The surface covered by the binder is a stretch of β-strands and adjoining loops, with both nonpolar and polar side chains, on a secretion system C-terminal sorting domain-containing protein from Flavivirga aquatica. The binder is a nanobody (VHH). All structures and outcomes described here come from computation, and no affinity has been measured.

Target sequence: MPNPVSNVGNLIIDASVNENQKITYAFYTMQGNITGPLKELNINKGCNQIIVDLASHSNFLSNTMYVLIVNGNGWTKSIQIVTNN

Starting nanobody: QVQLQESGGGLVQAGDSLRLSCAASGRTSSIIAMGWFRQAPGKEREFVAGISWSSGSTHYADFVKGRFTISRDNVKNTVYLQMNSLKPEDTAVYYCAALGLDPSGSPTELYDYWGQGTQVTVSS

Predicted complex (target, then binder):
């Protein structure tokens, strides 16, 4: 189980992909509702570091679990985020 | 692959309590959150309660108003929904749902795994 990530600073997601592709990511509540904008990013074939600026998201409530969903071509990844006060 | 099986539904009278259980099997180490949803006839399915597997954080729909409590047993890979002070409007099929580390990629539904549902009927 990956550790929850706090809502300060940057989250770095390593992704190795076999083709250039557009990815999307967004944050969700446990109810399943999107919170904040859907973000789009182009990444290149090979190894990538996807930098997600958690500090710029103003919709987070303190001491609350959110899920970051990253969608690429043929893959999806979820990351648990637990905010601090 | 995760399989979910609900139990504990039944017919009760208004004011009674009921405890639902949801047992998870299969690749249960991949579960990061579980929750309960319900669907009454002719209505859309709605969120009831959810729990984070790692942190234990809970979240409830506003209509719960402190009457229901979600809990978990990580050893048994089971979540529970304790429902107190039941009302006729709580009558519905209750579904257990789970989110894993590698979801199916549907942006419109956070939870990828669903049980068959258990009927709860509250009579006056």
């Amino acid at each position: 189980m990956p550790n929850p990530v706090s809502n300060v600073g940057n989250l770095i997601i390593d992704a190795s992909v076999n083709e250039n592709q557009k990815i999307t990511y967004a944050f969700y509540t446990m109810q399943g509702n999107i919170t904040g904008p859907l973000k789009e990013l182009n990444i290149n074939k090979g190894c990538n570091q996807i930098i997600v600026d958690l500090a710029s998201h103003s919709n987070f409530l303190s001491n609350t679990m959110y899920v970051l969903i990253v969608n690429g071509n043929g893959w999806t990844k979820s990351i648990q985020i637990v905010t601090n006060n | 692959q995760v399989q979910l099986q609900e139990s504990g539904g039944g017919l009760v009278q208004a004011g009674d309590s009921l405890r639902l259980s949801c047992a998870a099997s299969g690749r249960t180490s991949s579960i990061i959150a579980m929750g309960w949803f319900r669907q009454a006839p002719g209505k859309e399915r709605e969120f009831v309660a959810g729990i984070s597997w790692s942190s234990g954080s809970t979240h409830y729909a506003d209509f719960v108003k402190g009457r229901f409590t979600i809990s978990r047993d990580n050893v048994k890979n089971t979540v529970y929904l304790q429902m107190n002070s039941l009302k006729p409007e709580d009558t519905a099929v209750y579904y257990c749902a789970a989110l894993g580390l590698d979801p199916s990629g549907s942006p419109t539904e956070l939870y990828d795994y669903w049980g068959q549902g258990t009927q709860v009927t509250v009579s006056s």

Residues are numbered sequentially along each chain, not by an antibody scheme. Each step mutates the working design, the best nanobody so far, and is compared with it. Initially this is the starting sequence, which cannot be placed reliably on the target.

In step 1, the p.Ser57Ile/p.Leu110Phe/p.Tyr111Val variant is expected to show weaker binding than the working design. Neither molecule has a dependable pose, so contacts cannot explain the effect of these CDR2 and CDR3 mutations.

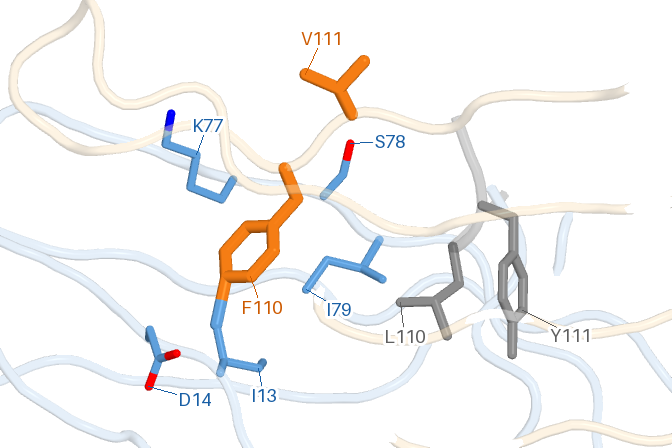
Mutations p.Leu110Phe/p.Tyr111Val near target Ile13, Lys77 and Ile79, with the old binder overlaid on the new pose, old side chains in gray, new ones in orange and target residues in blue. In every panel, a dashed line is a polar contact in that particular model; the discussion ignores those that don't recur across predictions.

Upon p.Ser55Tyr in step 2, the complex is predicted to form about as readily. The aromatic ring added to CDR2 leaves the placement uncertain and is not retained.

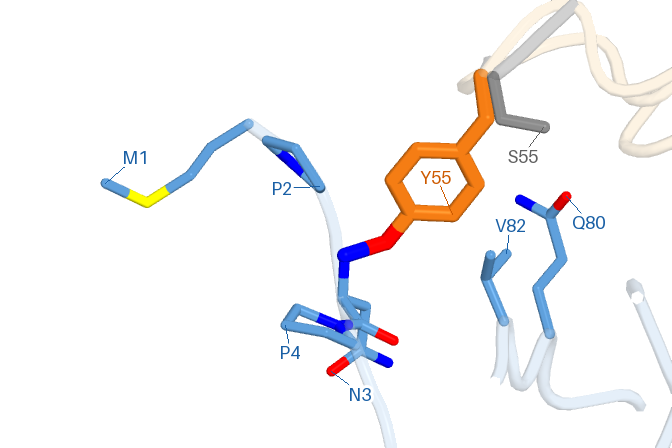
Mutation p.Ser55Tyr beside target Met1, Pro2, Pro4 and Gln80.

For p.Asp102Ser/p.Glu109Asp/p.Tyr111Phe in step 3, the prediction is poorer binding. CDR3 loses a negative charge and a phenolic hydroxyl, and an acidic side chain shortens, but no trustworthy pose shows which change matters.

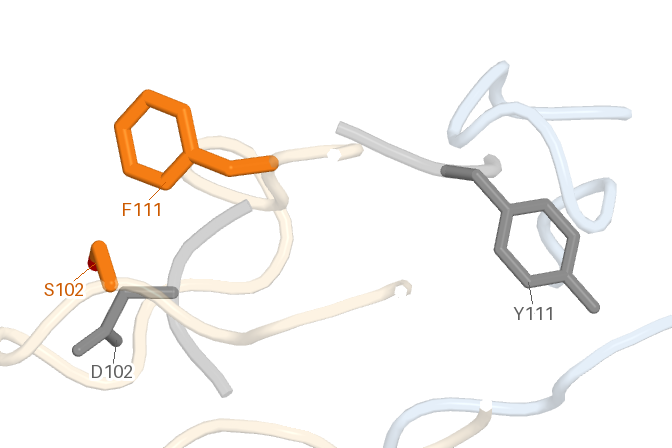
Overlay of p.Asp102Ser/p.Tyr111Phe, with no target residue close enough to draw.

In step 4, the p.Asp102Gly/p.Tyr111Arg variant is expected to bind more weakly than the working design. CDR3 becomes more positive and probably more flexible, while its position on the target remains unresolved.

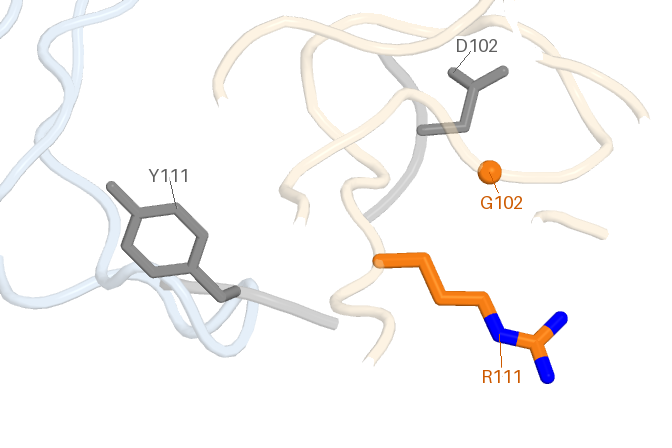
Overlay of p.Asp102Gly/p.Tyr111Arg, without nearby target residues.

Upon p.Gly105Arg/p.Tyr111Lys in step 5, the modelled complex forms less readily. Both mutations put basic side chains into CDR3, and neither can be assigned a target partner.

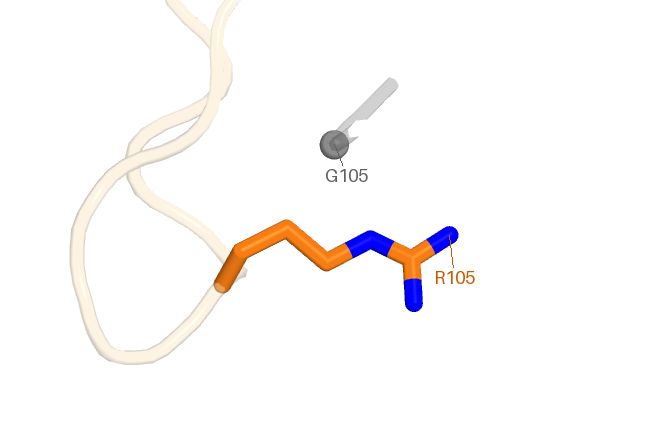
Overlay of p.Gly105Arg, with no target residue in range.

For p.His59Met/p.Gly100Gln/p.Tyr111Ile in step 6, computed binding is worse. These mutations span CDR2 and CDR3 and again yield no interpretable interface.

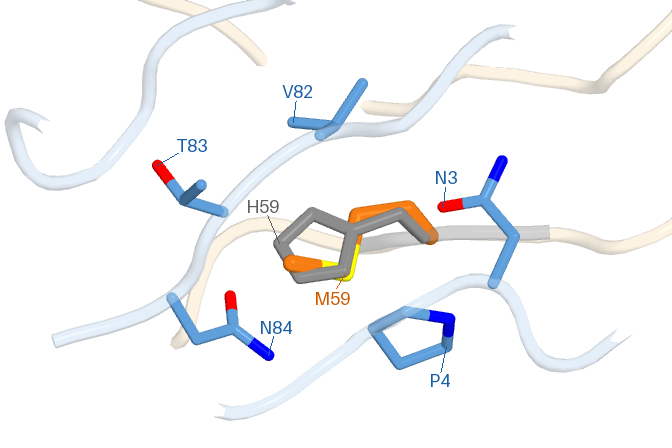
Overlay of p.His59Met near target Asn3, Pro4 and Val82.

In step 7, the p.Ser52Ala/p.Gly105Ala/p.Leu110Phe variant is expected to bind on par with the working design. The nonpolar replacements in CDR2 and CDR3 do not settle the pose and are set aside.

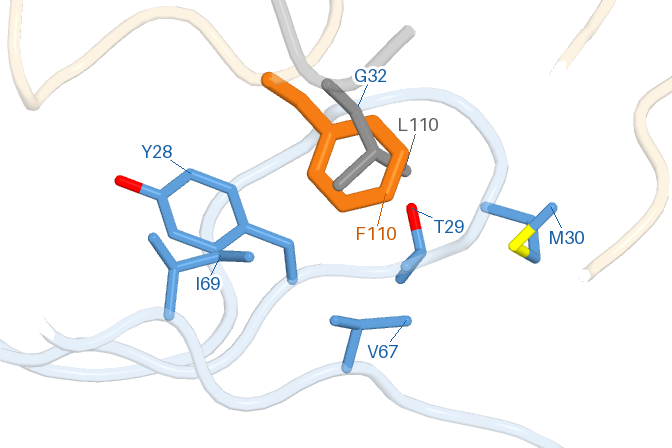
Mutation p.Leu110Phe with target Tyr28, Met30, Val67 and Ile69.

Upon p.Ser57Lys/p.Leu99Ala/p.Tyr111Asn in step 8, the complex is predicted to form less readily. CDR2 gains a charge and CDR3 loses hydrophobic bulk, with no reliable contacts before or after.

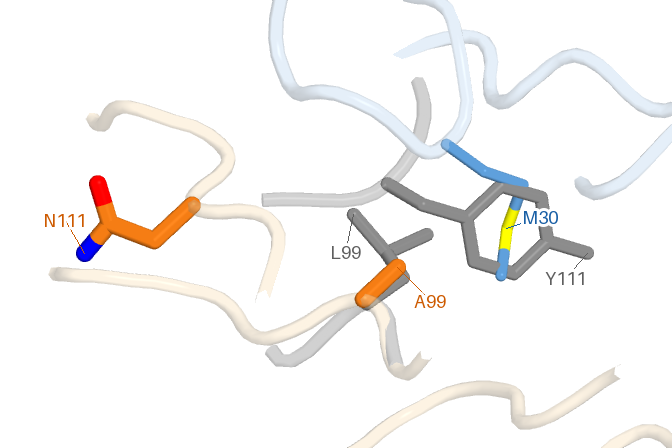
Overlay of p.Leu99Ala/p.Tyr111Asn near target Met30.

For p.Ser104Gly/p.Tyr111Ile in step 9, the prediction is weaker binding, still without a defined pose. Every weakened variant so far replaces binder Tyr111, whereas both neutral variants keep it. This suggests that the tyrosine matters, although it is never mutated alone. The starting sequence remains the working design.

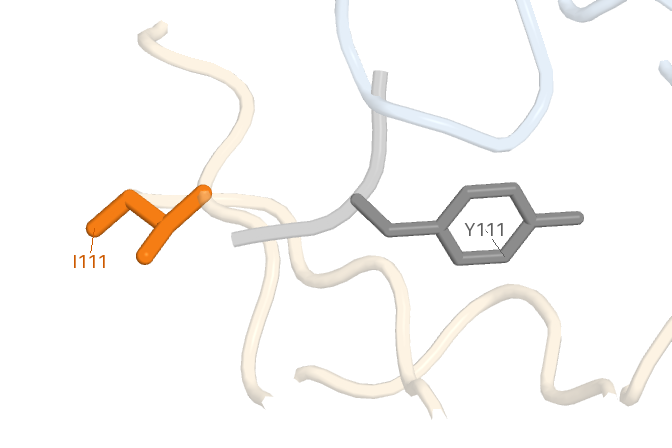
Overlay of p.Tyr111Ile, with no target residue near enough to show.

In step 10, the p.Ala33Ile variant is expected to show stronger binding than the working design. A credible pose emerges, with Ile33 of CDR1 resting against target Met30 and Gln80. The larger branched side chain plausibly reaches a surface that the alanine methyl cannot, anchoring the nanobody. The mutation is carried forward.

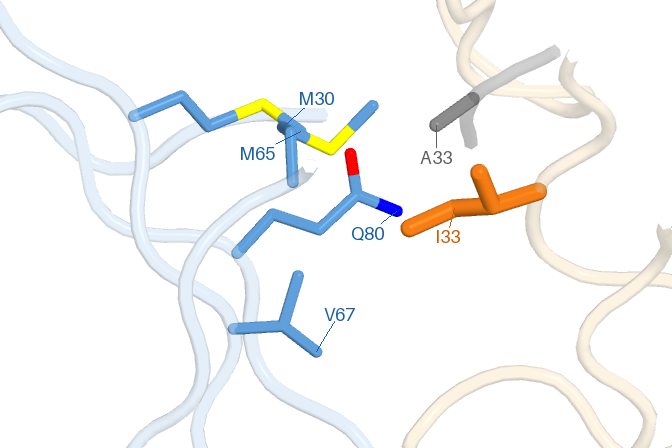
Mutation p.Ala33Ile among target Met30, Met65, Val67 and Gln80.

Upon p.Ser55Ala in step 11, the modelled complex forms about as readily. Ser55 in CDR2 lies against target Pro2, whereas alanine has no persistent partner, so this contact appears dispensable. Serine stays.

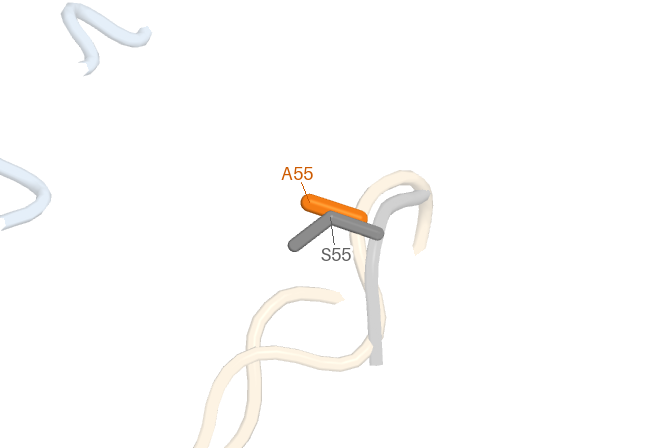
Overlay of p.Ser55Ala, without target residues in drawing range.

For p.Ser57Ala in step 12, predicted binding is about the same. Ser57 in CDR2 has no stable contact, and alanine only grazes target Met30 and Met65. Binder Ser54 meanwhile loses its hydrogen bond to the backbone of target Met1. The mutation is not adopted.

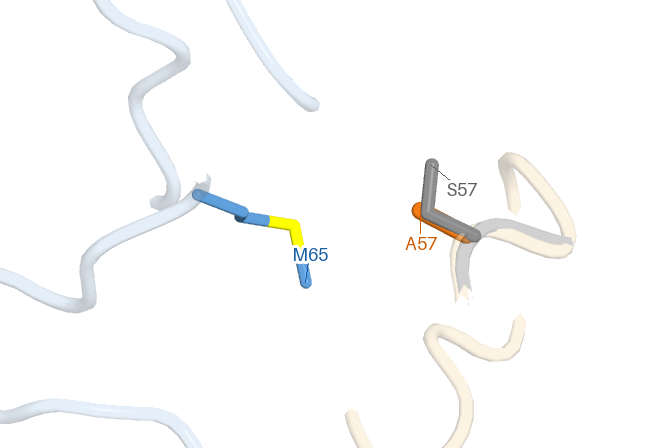
Overlay of p.Ser57Ala beside target Met65.

In step 13, the p.Ile33Ala/p.Gly105Leu/p.Asp112Asn variant is expected to bind more weakly than the working design. The pose becomes uncertain again. Of the replaced residues, only Ile33 steadily engages the target, at Met30 and Gln80, so its reversion is the likeliest cause, consistent with step 10.

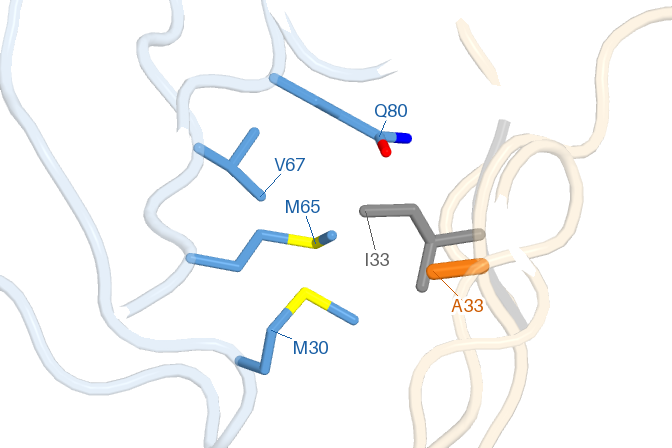
Mutation p.Ile33Ala with target Met30, Met65, Val67 and Gln80.

Upon p.Gly50Ala in step 14, the complex is predicted to form about as readily. Either residue at this CDR2 position merely brushes target Met30, so the extra methyl seems to add little. Glycine is kept.

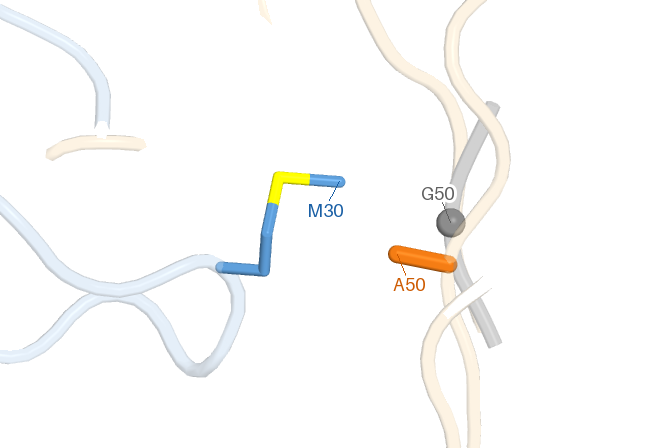
Mutation p.Gly50Ala next to target Met30.

For p.Gly105Arg/p.Ser106Tyr in step 15, computed binding improves. Neither original CDR3 residue holds a target contact. Arg105 now lightly meets target Tyr28, Ile69 and Asn71, Tyr106 finds no steady partner, and binder Ser54 loses its hydrogen bond to the target Met1 backbone. These contacts do not readily explain the gain. Both mutations enter the working design.

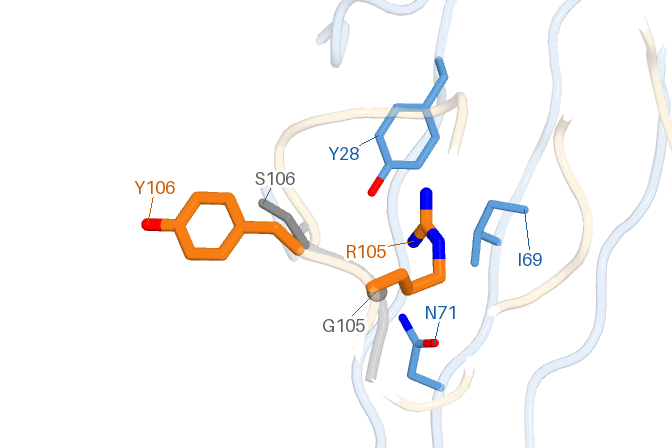
Mutations p.Gly105Arg/p.Ser106Tyr with target Tyr28, Ile69 and Asn71.

In step 16, the p.Leu99Trp variant is expected to bind more strongly than the working design. Leucine at this CDR3 position contacts only target Ile69, while tryptophan spreads over Tyr28, Met30, Gly32, Val67 and Ile69. The broad indole probably suits this largely nonpolar patch by shielding more of it from water.

The pose also shifts. Binder Ile33 and Ser52 settle against target Met65, and binder Ser55 against target Pro2. In exchange, binder Phe47 and His59 release target Met30 and Met65, respectively, and the binder Pro107 backbone loses its hydrogen bond to target Tyr28. Trp99 is retained.

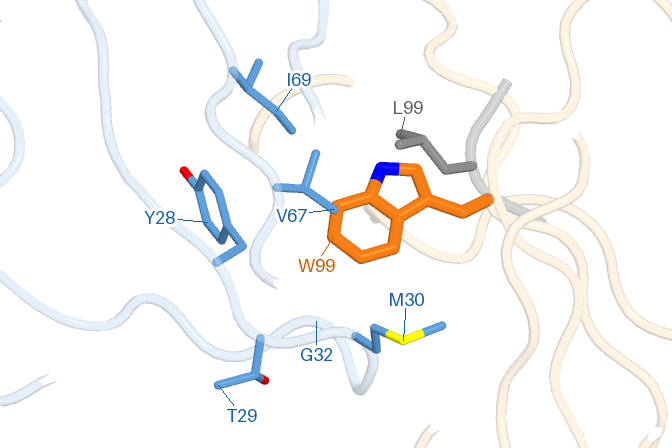
Mutation p.Leu99Trp amid target Tyr28, Met30, Gly32, Val67 and Ile69.

Upon p.Ser57Val/p.Asp102Ser/p.Asp112Asn in step 17, the complex is predicted to form far more readily. In CDR2, Ser57 by now lies against target Met65, and valine keeps that contact with a more hydrophobic side chain. In CDR3, Ser102 skims target Asn71 and Thr76, where aspartate had no lasting contact, and position 112 remains unengaged.

The backbones of binder Ser104 and Arg105 gain hydrogen bonds to target Asn71 and Thr24, respectively, and Arg105 also packs against that threonine. Binder Ile33 loses target Met65, and binder Leu101 loses target Ile69 and Lys77. Removing two carboxylates may let CDR3 seat more closely, but the individual contributions cannot be separated. All three mutations are carried forward.

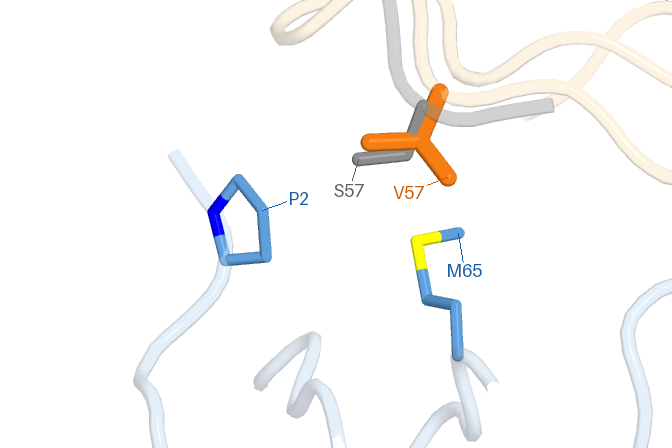
Mutation p.Ser57Val near target Pro2 and Met65.

For p.Trp99Phe/p.Ser104Gln/p.Pro107Tyr in step 18, the prediction is poorer binding. Phe99 reaches only target Ile69 and Ser78, giving up most of the patch covered by tryptophan. Gln104 lacks the backbone hydrogen bond to target Asn71 and just grazes Gly74. Tyr107 leans on target Ile69 and Thr76, where proline brushed Tyr28 and Asn71.

Binder Phe47 gains target Met30, but binder Leu101 trades target Ser78 for Lys77, and binder Pro103 leaves target Gly74 and Trp75. The smaller ring and a rearranged CDR3 may both contribute, and the working design stands.

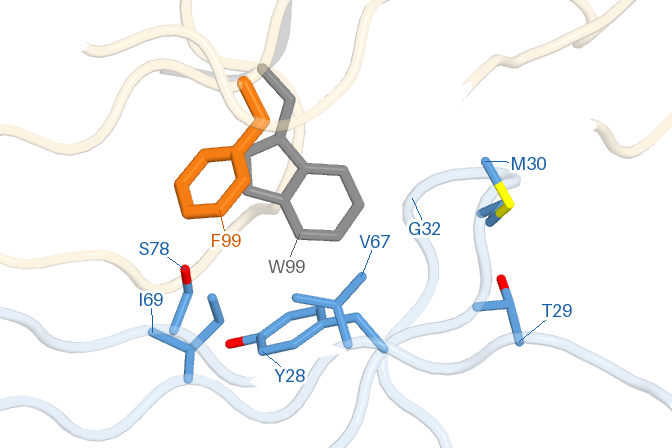
Mutation p.Trp99Phe with target Tyr28, Met30, Ile69 and Ser78.

In step 19, the p.Ser54Tyr/p.Thr58Glu/p.Leu101Ile variant is expected to show weaker binding than the working design. In CDR2, Tyr54 rests on target Pro2 in place of serine's faint contacts with Met1 and Gln80, and Glu58 loses threonine's light touch on target Met30. In CDR3, Ile101 keeps leucine's target partners, Thr76 and Ser78.

The binder Ser102 backbone gains a hydrogen bond to target Thr76, yet binder Ser55 parts from target Pro2, and binder Pro103 from target Gly74 and Trp75. The latter loss, shared with step 18, may underlie the decline. None of the mutations is kept.

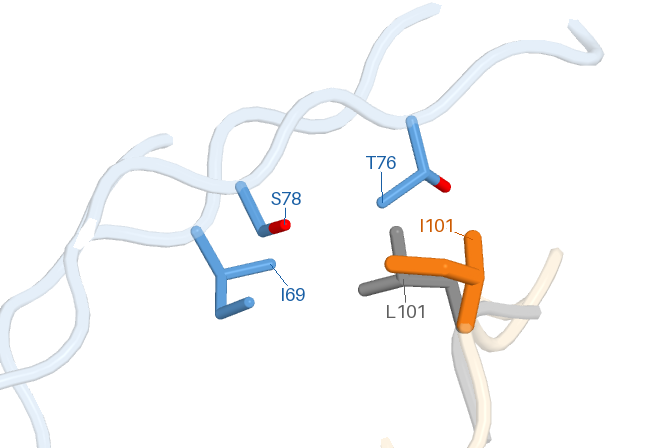
Mutation p.Leu101Ile beside target Ile69, Thr76 and Ser78.

The best design overall is that of step 17, carrying p.Ala33Ile/p.Ser57Val/p.Leu99Trp/p.Asp102Ser/p.Gly105Arg/p.Ser106Tyr/p.Asp112Asn. Its interface is modelled with confidence, and its predicted binding far exceeds that of the starting nanobody.

Final sequence: QVQLQESGGGLVQAGDSLRLSCAASGRTSSIIIMGWFRQAPGKEREFVAGISWSSGVTHYADFVKGRFTISRDNVKNTVYLQMNSLKPEDTAVYYCAAWGLSPSRYPTELYNYWGQGTQVTVSS

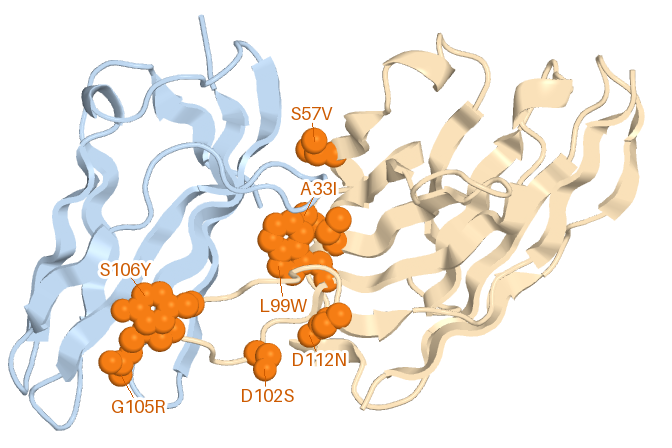
The whole final complex, with the target in pale blue, the binder in pale orange and side chains that differ from the start as orange spheres.

The predictions favor a binder that covers the hydrophobic patch around target Tyr28, Met30, Met65, Val67 and Ile69. Single mutations support a branched aliphatic residue, isoleucine, at binder position 33 and a large aromatic one, tryptophan, at 99. Binder Val57, His59 and Leu110 extend this cover, while binder Ser52 hydrogen-bonds to target Gln80.

Along CDR3, the favored design has small, neutral serine at 102, with Leu101 and Pro103 lying along the target from Gly74 to Ser78 and backbone hydrogen bonds securing positions 104 and 105. Binder Arg105 hydrogen-bonds to target Asn73 despite the nearby positive charge of target Lys22. Binder Tyr106, initially unengaged, now rests on target Thr24 and Leu38 and hydrogen-bonds to Glu40. Binder Tyr111 packs against target Gln31 and hydrogen-bonds to the Met30 backbone, which may explain why even the variant with phenylalanine there fares worse. The predictions thus argue against replacing Tyr111, shrinking positions 33 or 99, or pulling Pro103 away from the target.